# Design review: an antibody Fv against 6-carboxy-5,6,7,8-tetrahydropterin synthase

The starting design is an antibody Fv modelled against 6-carboxy-5,6,7,8-tetrahydropterin synthase from Novosphingobium. Nothing has been assayed; all structures and effects on binding are computed predictions.

Target: MTKALTGASAILQVAHTGPDGRLHGHTYEVTGWWEGEPCAVEMQARLQSWLEKFDHQSLPPRMSRAEDIGRQCMMALGCTAVDVNRPLERLYARIEP

Starting design: VH: EVQLQQSGAEIVRSGASVKLSCAASGFTFNNYDIHWVKQRPEQGLEWIGWIFDAADFDAYAPKFQGKATMTADTSSNTAYLQLSRLTSEDTAVYFCNGADVLSVSRDRGYWGQGTTLTVSS VL: DVLMTQTPLSLPVSLGDQASISCRSSQSLLNSFGKYRLEWYLQKPGQSPKLLIYKASNRASGVPDRFSGSGSGTDFTLKISRVEAEDLGVYYCFQNLFNSQTFGGGTKLEIK

Co-folded model of the target and the binder:
């Protein structure tokens, strides 16, 4: 029996104040992966709804790292794995249980 | 069905602290964020902040940083608002509001009935 | 903080009239998904606020179709096509795009 993971991605745009006191913007590509073959379109809608909370907001220090965003996403959406990437900067984070 | 039940009215002396509660049924806090809203007598609504229980994630309006502390207890599905160094300016009704983080439509947000806090001298 | 300015502060109407309430934000409320993060609430005396409109123009579940929201950028409007007695109360706009979320000052809808 093959094991399938259903994936869905969405964009997160945030800003935060760096150590130099300047406002910095980041664009993340967040991908959730689920077991159990849920509907991909439904999972994408849930992912987008969750990410919308943080869109254009200054993230608190506890969510300043890609890995922290990924842990929050996994807990909130029940993902088996989460990728939180900045591909233009070639920076990748993957969160697994 | 989601319900938010807030703790009863409080009368507290100036300078003290108080902890107000908002108990949820019909959901778990890892699926909902909780907002707190203040309304002084015959005045408008003020947003205090929000907490996302599962993540120990919160954000406060600048006016309430240092005044308010939001916490949650997943085992009892209860959110808390602690207000410190109370003054007459803290006399108000405090509402909690929960929204399903997994719903594509946040239009199903639920409100507690409000808790009246009176700060006496 | 984003300032949310509502006008008028008080809006006396007769039953059956159209009512229009304005909300202006100090910054655009457009998010990365092309949605305006603007909500409208009604608070009746002695009650908790109740959501009427989300994302500027979407009616919440159970809200009559005589309520409509419109607007873009920084300027938003709530209209009630035919005011009924149950519509009386204070209306608030609310922005939830930015980290510090803010209510407008409120508009009291009352009978002449």

Binder residues carry H: or L: for the heavy or light chain and are numbered sequentially along each. Residues without a prefix belong to the target.

The Fv sits across the helix running from A45 to F54 and the loop that follows. CDR-H3 meets A45, S49, K53 and L77, while CDR-H2 covers F54, P60 and M63. Salt bridges join H:D33 to K53, H:D56 and H:D58 to R62, and L:R37 and L:K55 to E52. CDR-L1 also reaches Q13 and D55, and CDR-L3 lies along H56 and Q57.

Each mutant is built on and compared with the template, the best design so far.

Mutant 1. H:D56G is predicted to leave the stability of the complex about unchanged. The CDR-H2 aspartate has a salt bridge and a backbone hydrogen bond with R62, whereas glycine only grazes P60 and R62. H:F57 gains contact with Q57, which may compensate. The template stays.

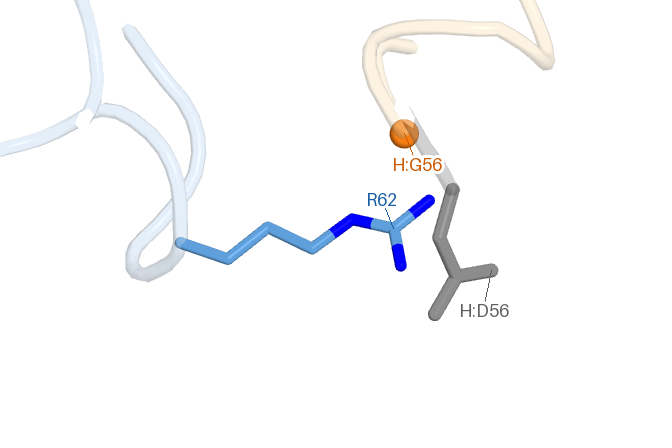
H:D56G beside target R62, with the old side chain gray, the new one orange and the target blue. Only one of the repeated predictions is pictured each time, with dashes for its possible hydrogen bonds; the text goes by what most predictions agree on, which may be fewer bonds.

Mutant 2. Relative to the template, H:F57K is predicted to bind better. Phenylalanine rests against F54, P60 and M63. Lysine keeps P60 and hydrogen-bonds to Q57 and the S58 backbone, suggesting that a long chain with a polar tip suits this loop. L:F98 gains contact with H56, while H:D56 loses its backbone bond to R62. This becomes the template.

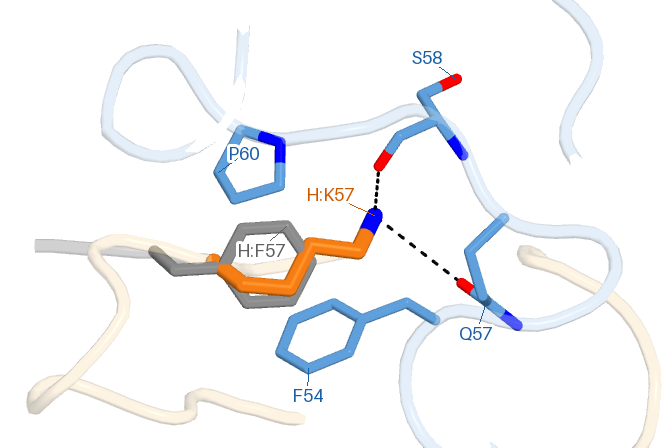
H:F57K with target F54, Q57, S58 and P60, the old binder laid onto the new pose.

Mutant 3. With the template as baseline, H:L102M+H:S103I lowers predicted affinity. In CDR-H3, H:L102 nestles against R46, W50 and L77, and H:S103 makes a backbone hydrogen bond to S49. The mutant cannot be placed reliably, so its contacts are unknown. A bulky isoleucine may crowd the helix, but either mutation could be responsible. Neither is kept.

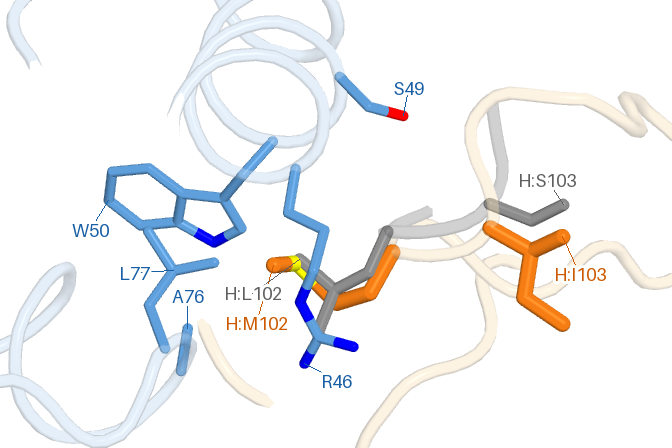
H:L102M+H:S103I laid onto the template's pose, near target R46, S49, W50 and L77.

Mutant 4. After H:K57T+L:S32H, the binder is expected to bind more loosely. The lysine bonds to Q57 and S58, and the CDR-L1 serine to Q13 and D55. No dependable pose emerges, though threonine may be too short for the former role and histidine too large for the latter. The template stands.

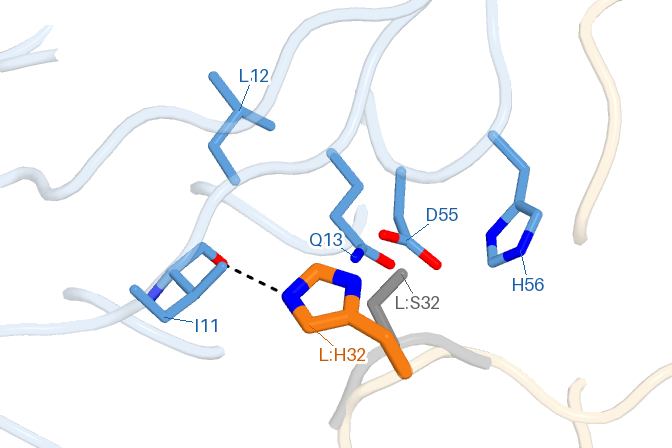
L:S32H with target I11, Q13, D55 and H56.

Mutant 5. With H:V104N, predicted affinity is roughly maintained. The CDR-H3 valine touches A45, while asparagine leaves it and only brushes S49. That small hydrophobic contact seems to contribute little. The mutation is not carried forward.

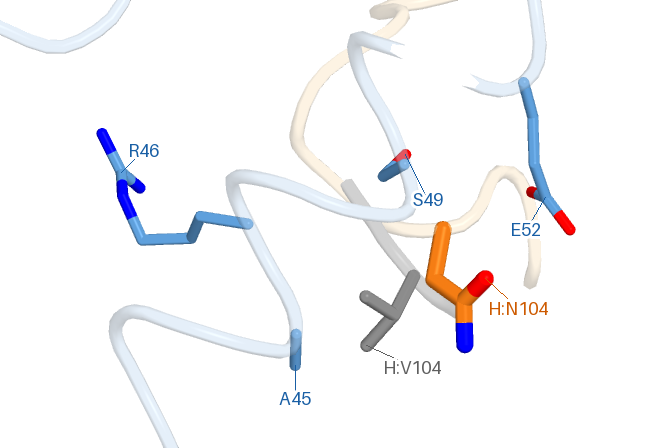
H:V104N near target A45, R46 and S49.

Mutant 6. H:V101H+L:F33W is predicted to destabilize the complex greatly. H:V101 lies against K53 and bonds through its backbone to S49, while L:F33 sits among I11, Q48, L51, E52 and D55. Both replacements are larger and might overfill their sites, but the mutant's placement is too uncertain to tell. Both are dropped.

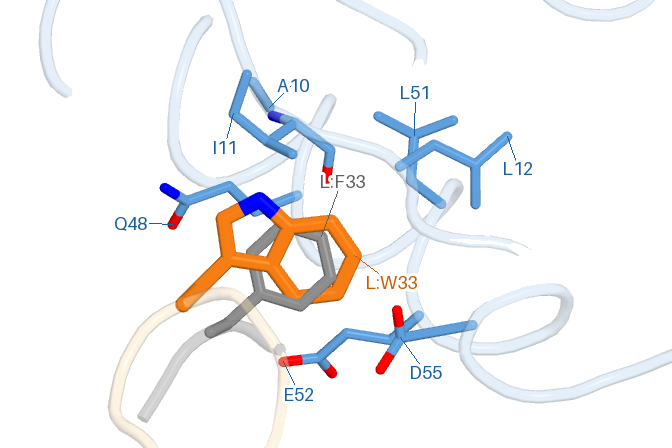
L:F33W among target I11, Q48, L51, E52 and D55.

Mutant 7. Compared with the template, H:K57R+L:L30F is predicted to bind far worse. Arginine keeps the charge but changes the shape of the tip that bonds to Q57 and S58. Phenylalanine enlarges a CDR-L1 residue that only skims H56. With no trustworthy pose, the contacts cannot explain the loss or assign it to either mutation. The template is retained.

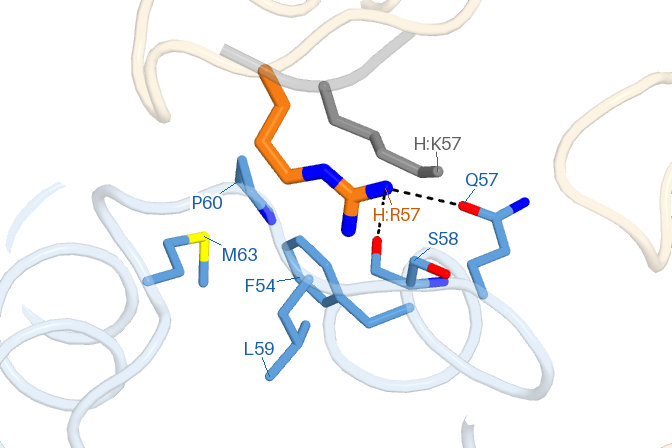
H:K57R with target F54, Q57, S58 and P60.

Mutant 8. Against the template, H:A55S+H:K57F+L:L97Y sharply lowers predicted affinity. Serine puts a hydroxyl where alanine meets F54, and tyrosine adds bulk where leucine meets H56. Restoring phenylalanine removes the lysine's hydrogen-bonding tip, which mutant 2 suggests is costly. The pose is unresolved, leaving each mutation's share unknown. None is kept.

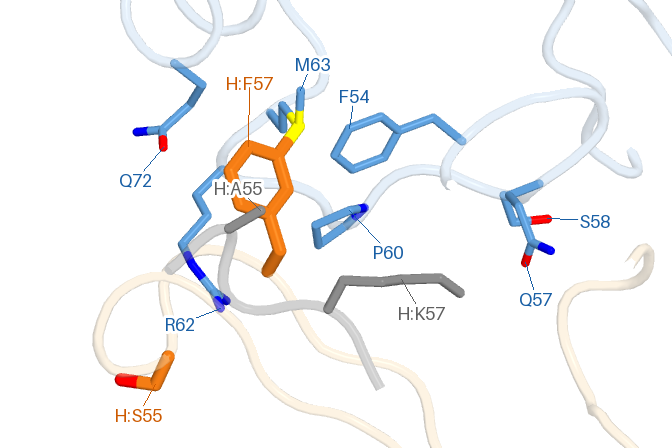
H:K57F and H:A55S near target F54, Q57, S58, P60 and M63.

Mutant 9. After H:A55S+L:L97P+L:N99P, binding is expected to be much looser. Serine again replaces the alanine beside F54, and prolines replace the CDR-L3 residues touching H56 and Q57. There is no reliable pose, but prolines restrict the backbone and could distort that loop. H:A55S is never tested alone, so its role remains open. The template stays.

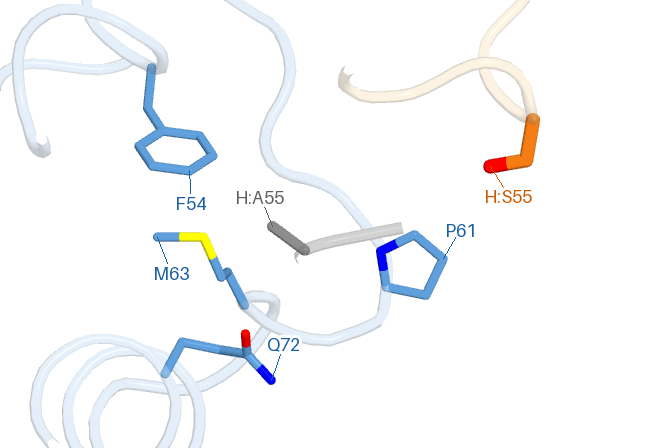
H:A55S laid onto the template's pose, near target F54, M63 and Q72.

Mutant 10. With H:V104P+L:R37M, predicted affinity improves. Proline keeps valine's contact with A45 and may stiffen CDR-H3. Methionine gives up the CDR-L1 salt bridge to E52 and makes no lasting contact here. L:N99 gains a hydrogen bond to the S58 backbone as H:K57 loses its bond to Q57. These contacts do not readily explain the gain. Both mutations enter the template.

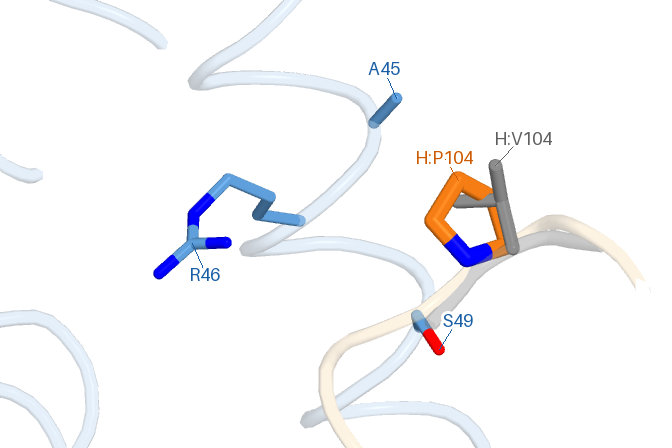
H:V104P beside target A45, R46 and S49.

Mutant 11. H:A55V+L:F33N is predicted to stabilize the complex greatly. Alanine reaches only F54, whereas valine also meets P60, M63 and Q72, apparently filling a largely hydrophobic patch. Asparagine gives up phenylalanine's contacts with L51 and E52, keeps I11 and Q48, adds A10 and hydrogen-bonds to the I11 backbone, a natural partner for an amide.

Elsewhere, H:K57 regains its Q57 bond, H:F52 meets K53 and H:P104 meets R46, while H:D56 lies less closely against R62. The credit cannot be divided, and both mutations are carried forward.

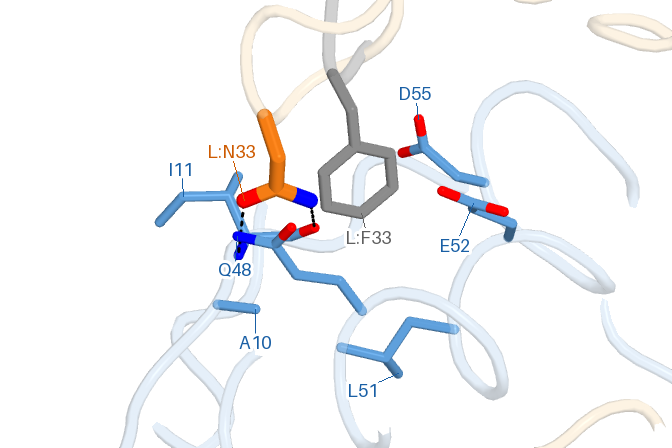
L:F33N with target A10, I11, Q48, L51 and E52.

Mutant 12. Relative to the template, H:D56N+H:V101Q+L:L97M is predicted to bind worse. Asparagine still touches R62 but cannot form the salt bridge. Glutamine keeps K53 yet loses valine's backbone bonds to S49 and W50. Methionine keeps H56 but loses the backbone bond to Q57, and H:P104 leaves R46. Since removing the aspartate was tolerated in mutant 1, the lost backbone bonds are the likelier cause, though that was an earlier template. None is kept.

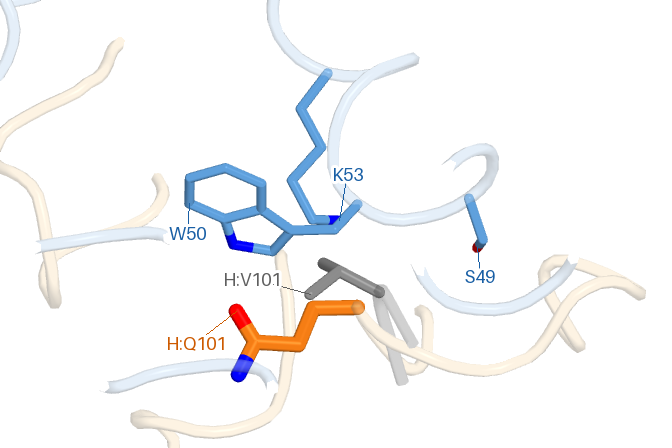
H:V101Q with target S49, W50 and K53.

Mutant 13. Taking the template as baseline, H:F52Y+L:F98G keeps predicted affinity about level. In CDR-H2, tyrosine retains F54 and trades K53 for contact and a hydrogen bond with W50. Glycine removes the CDR-L3 ring that rests on H56 and only skirts the loop. H:K57 loses some contact with Q57, and the bonds from L:L97 to Q57 and L:N99 to S58 disappear. Gains and losses may cancel. The template stands.

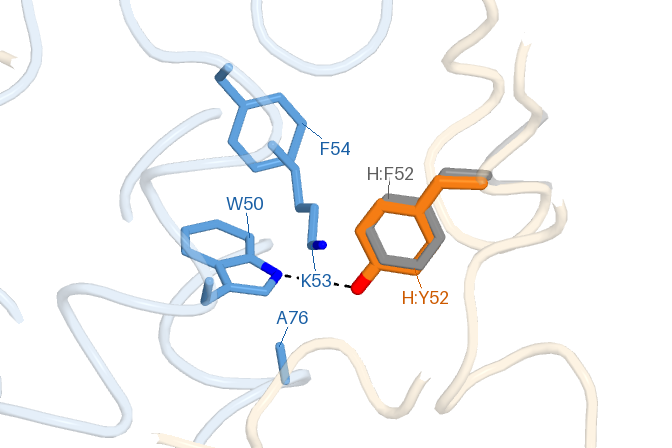
H:F52Y with target W50, K53 and F54.

Mutant 14. After H:L102R+L:F98Y, the binder is expected to bind more loosely. Arginine keeps L77 but loses leucine's contacts with R46 and W50, perhaps because a positive charge fits poorly by R46. Tyrosine only brushes H56 and Q57, where phenylalanine rests firmly on H56. H:F52 also leaves K53, H:K57 leaves F54, and L:L97 loses its Q57 bond. Both mutations are dropped.

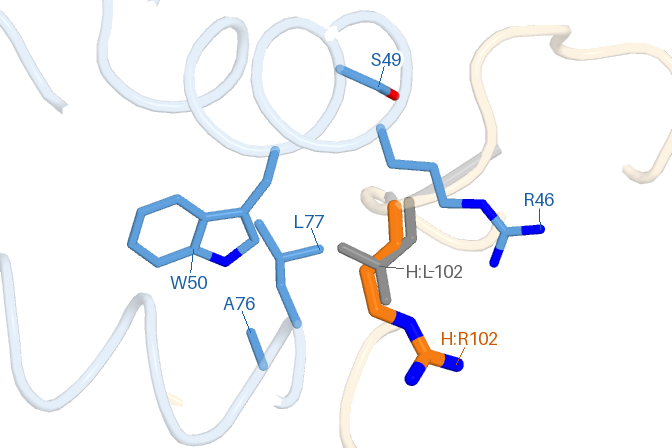
H:L102R near target R46, W50 and L77.

Mutant 15. With H:F52Y+H:G109F+L:N99S, predicted affinity improves. Tyrosine again hydrogen-bonds to W50 and lies against W50 and F54, this time with L:F98 intact. Neither glycine nor phenylalanine at H:109 holds a contact with the target, so any effect there is presumably indirect. Serine loses asparagine's bond to S58 and sits only lightly by the loop.

H:V101 gains contact with W50, H:P104 trades R46 for S49, and L:L97 loses its Q57 bond. A better fit around W50 is a plausible explanation, but no mutation is isolated. All three enter the template.

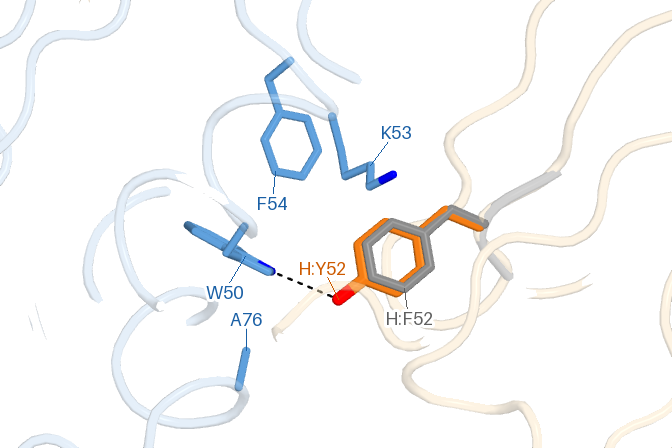
H:F52Y beside target W50, K53 and F54.

Mutant 16. H:W50Q is predicted to leave the complex about as stable as before. The CDR-H2 tryptophan lies against K53, while glutamine only grazes Q57. H:D33 and H:Y52 close in on K53, and H:K57 shifts its hydrogen bond from the S58 backbone to that of K53. These neighbours seem to cover for the missing ring. The template stays.

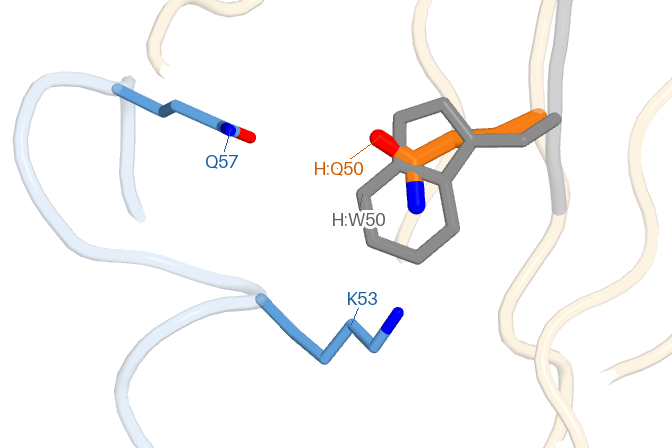
H:W50Q with target K53 and Q57.

The best design overall is mutant 15, carrying H:F52Y+H:A55V+H:F57K+H:V104P+H:G109F+L:F33N+L:R37M+L:N99S. It is predicted to bind far better than the start, and its interface is modelled with confidence.

Final design: VH: EVQLQQSGAEIVRSGASVKLSCAASGFTFNNYDIHWVKQRPEQGLEWIGWIYDAVDKDAYAPKFQGKATMTADTSSNTAYLQLSRLTSEDTAVYFCNGADVLSPSRDRFYWGQGTTLTVSS VL: DVLMTQTPLSLPVSLGDQASISCRSSQSLLNSNGKYMLEWYLQKPGQSPKLLIYKASNRASGVPDRFSGSGSGTDFTLKISRVEAEDLGVYYCFQNLFSSQTFGGGTKLEIK

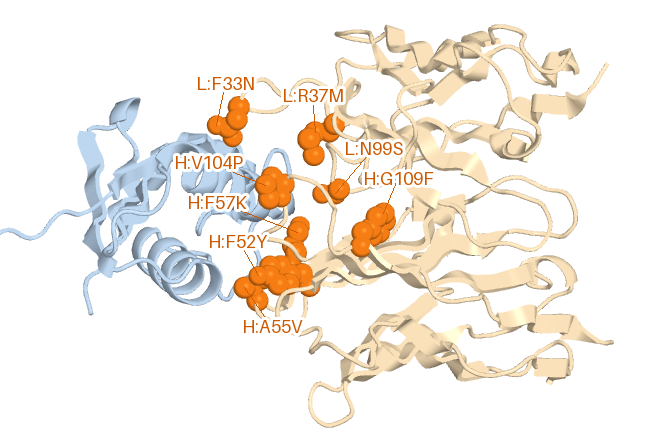
The final complex, with the target pale blue, the binder pale orange and side chains that differ from the start as orange spheres.

Against this target, the predictions favor compact hydrophobic side chains on nonpolar patches and polar groups that reach exposed backbone. In CDR-H2, that means valine at H:55 against F54, P60 and M63, lysine at H:57 reaching Q57 and S58, and tyrosine at H:52 bonding to W50. In CDR-H3, they favor H:V101 and H:S103 holding the helix through backbone bonds, H:L102 against W50 and L77, and proline at H:104 beside A45. The light chain is best modelled with small polar residues at L:32 and L:33, facing I11, Q13 and D55, and with L:L97 and L:F98 on H56. Of the adopted mutations, only H:F57K is tested alone.

Salt bridges from H:D33 to K53, H:D56 to R62 and L:K55 to E52 persist, but charge pairing is not always needed: H:D56 and L:R37 can each be lost without a net predicted penalty, as can the ring of H:W50. The predictions argue against extra bulk at H:101, H:103, L:30, L:32 and L:33, a positive charge at H:102, replacing H:K57, and prolines in CDR-L3, although most of these cautions rest on combined mutations.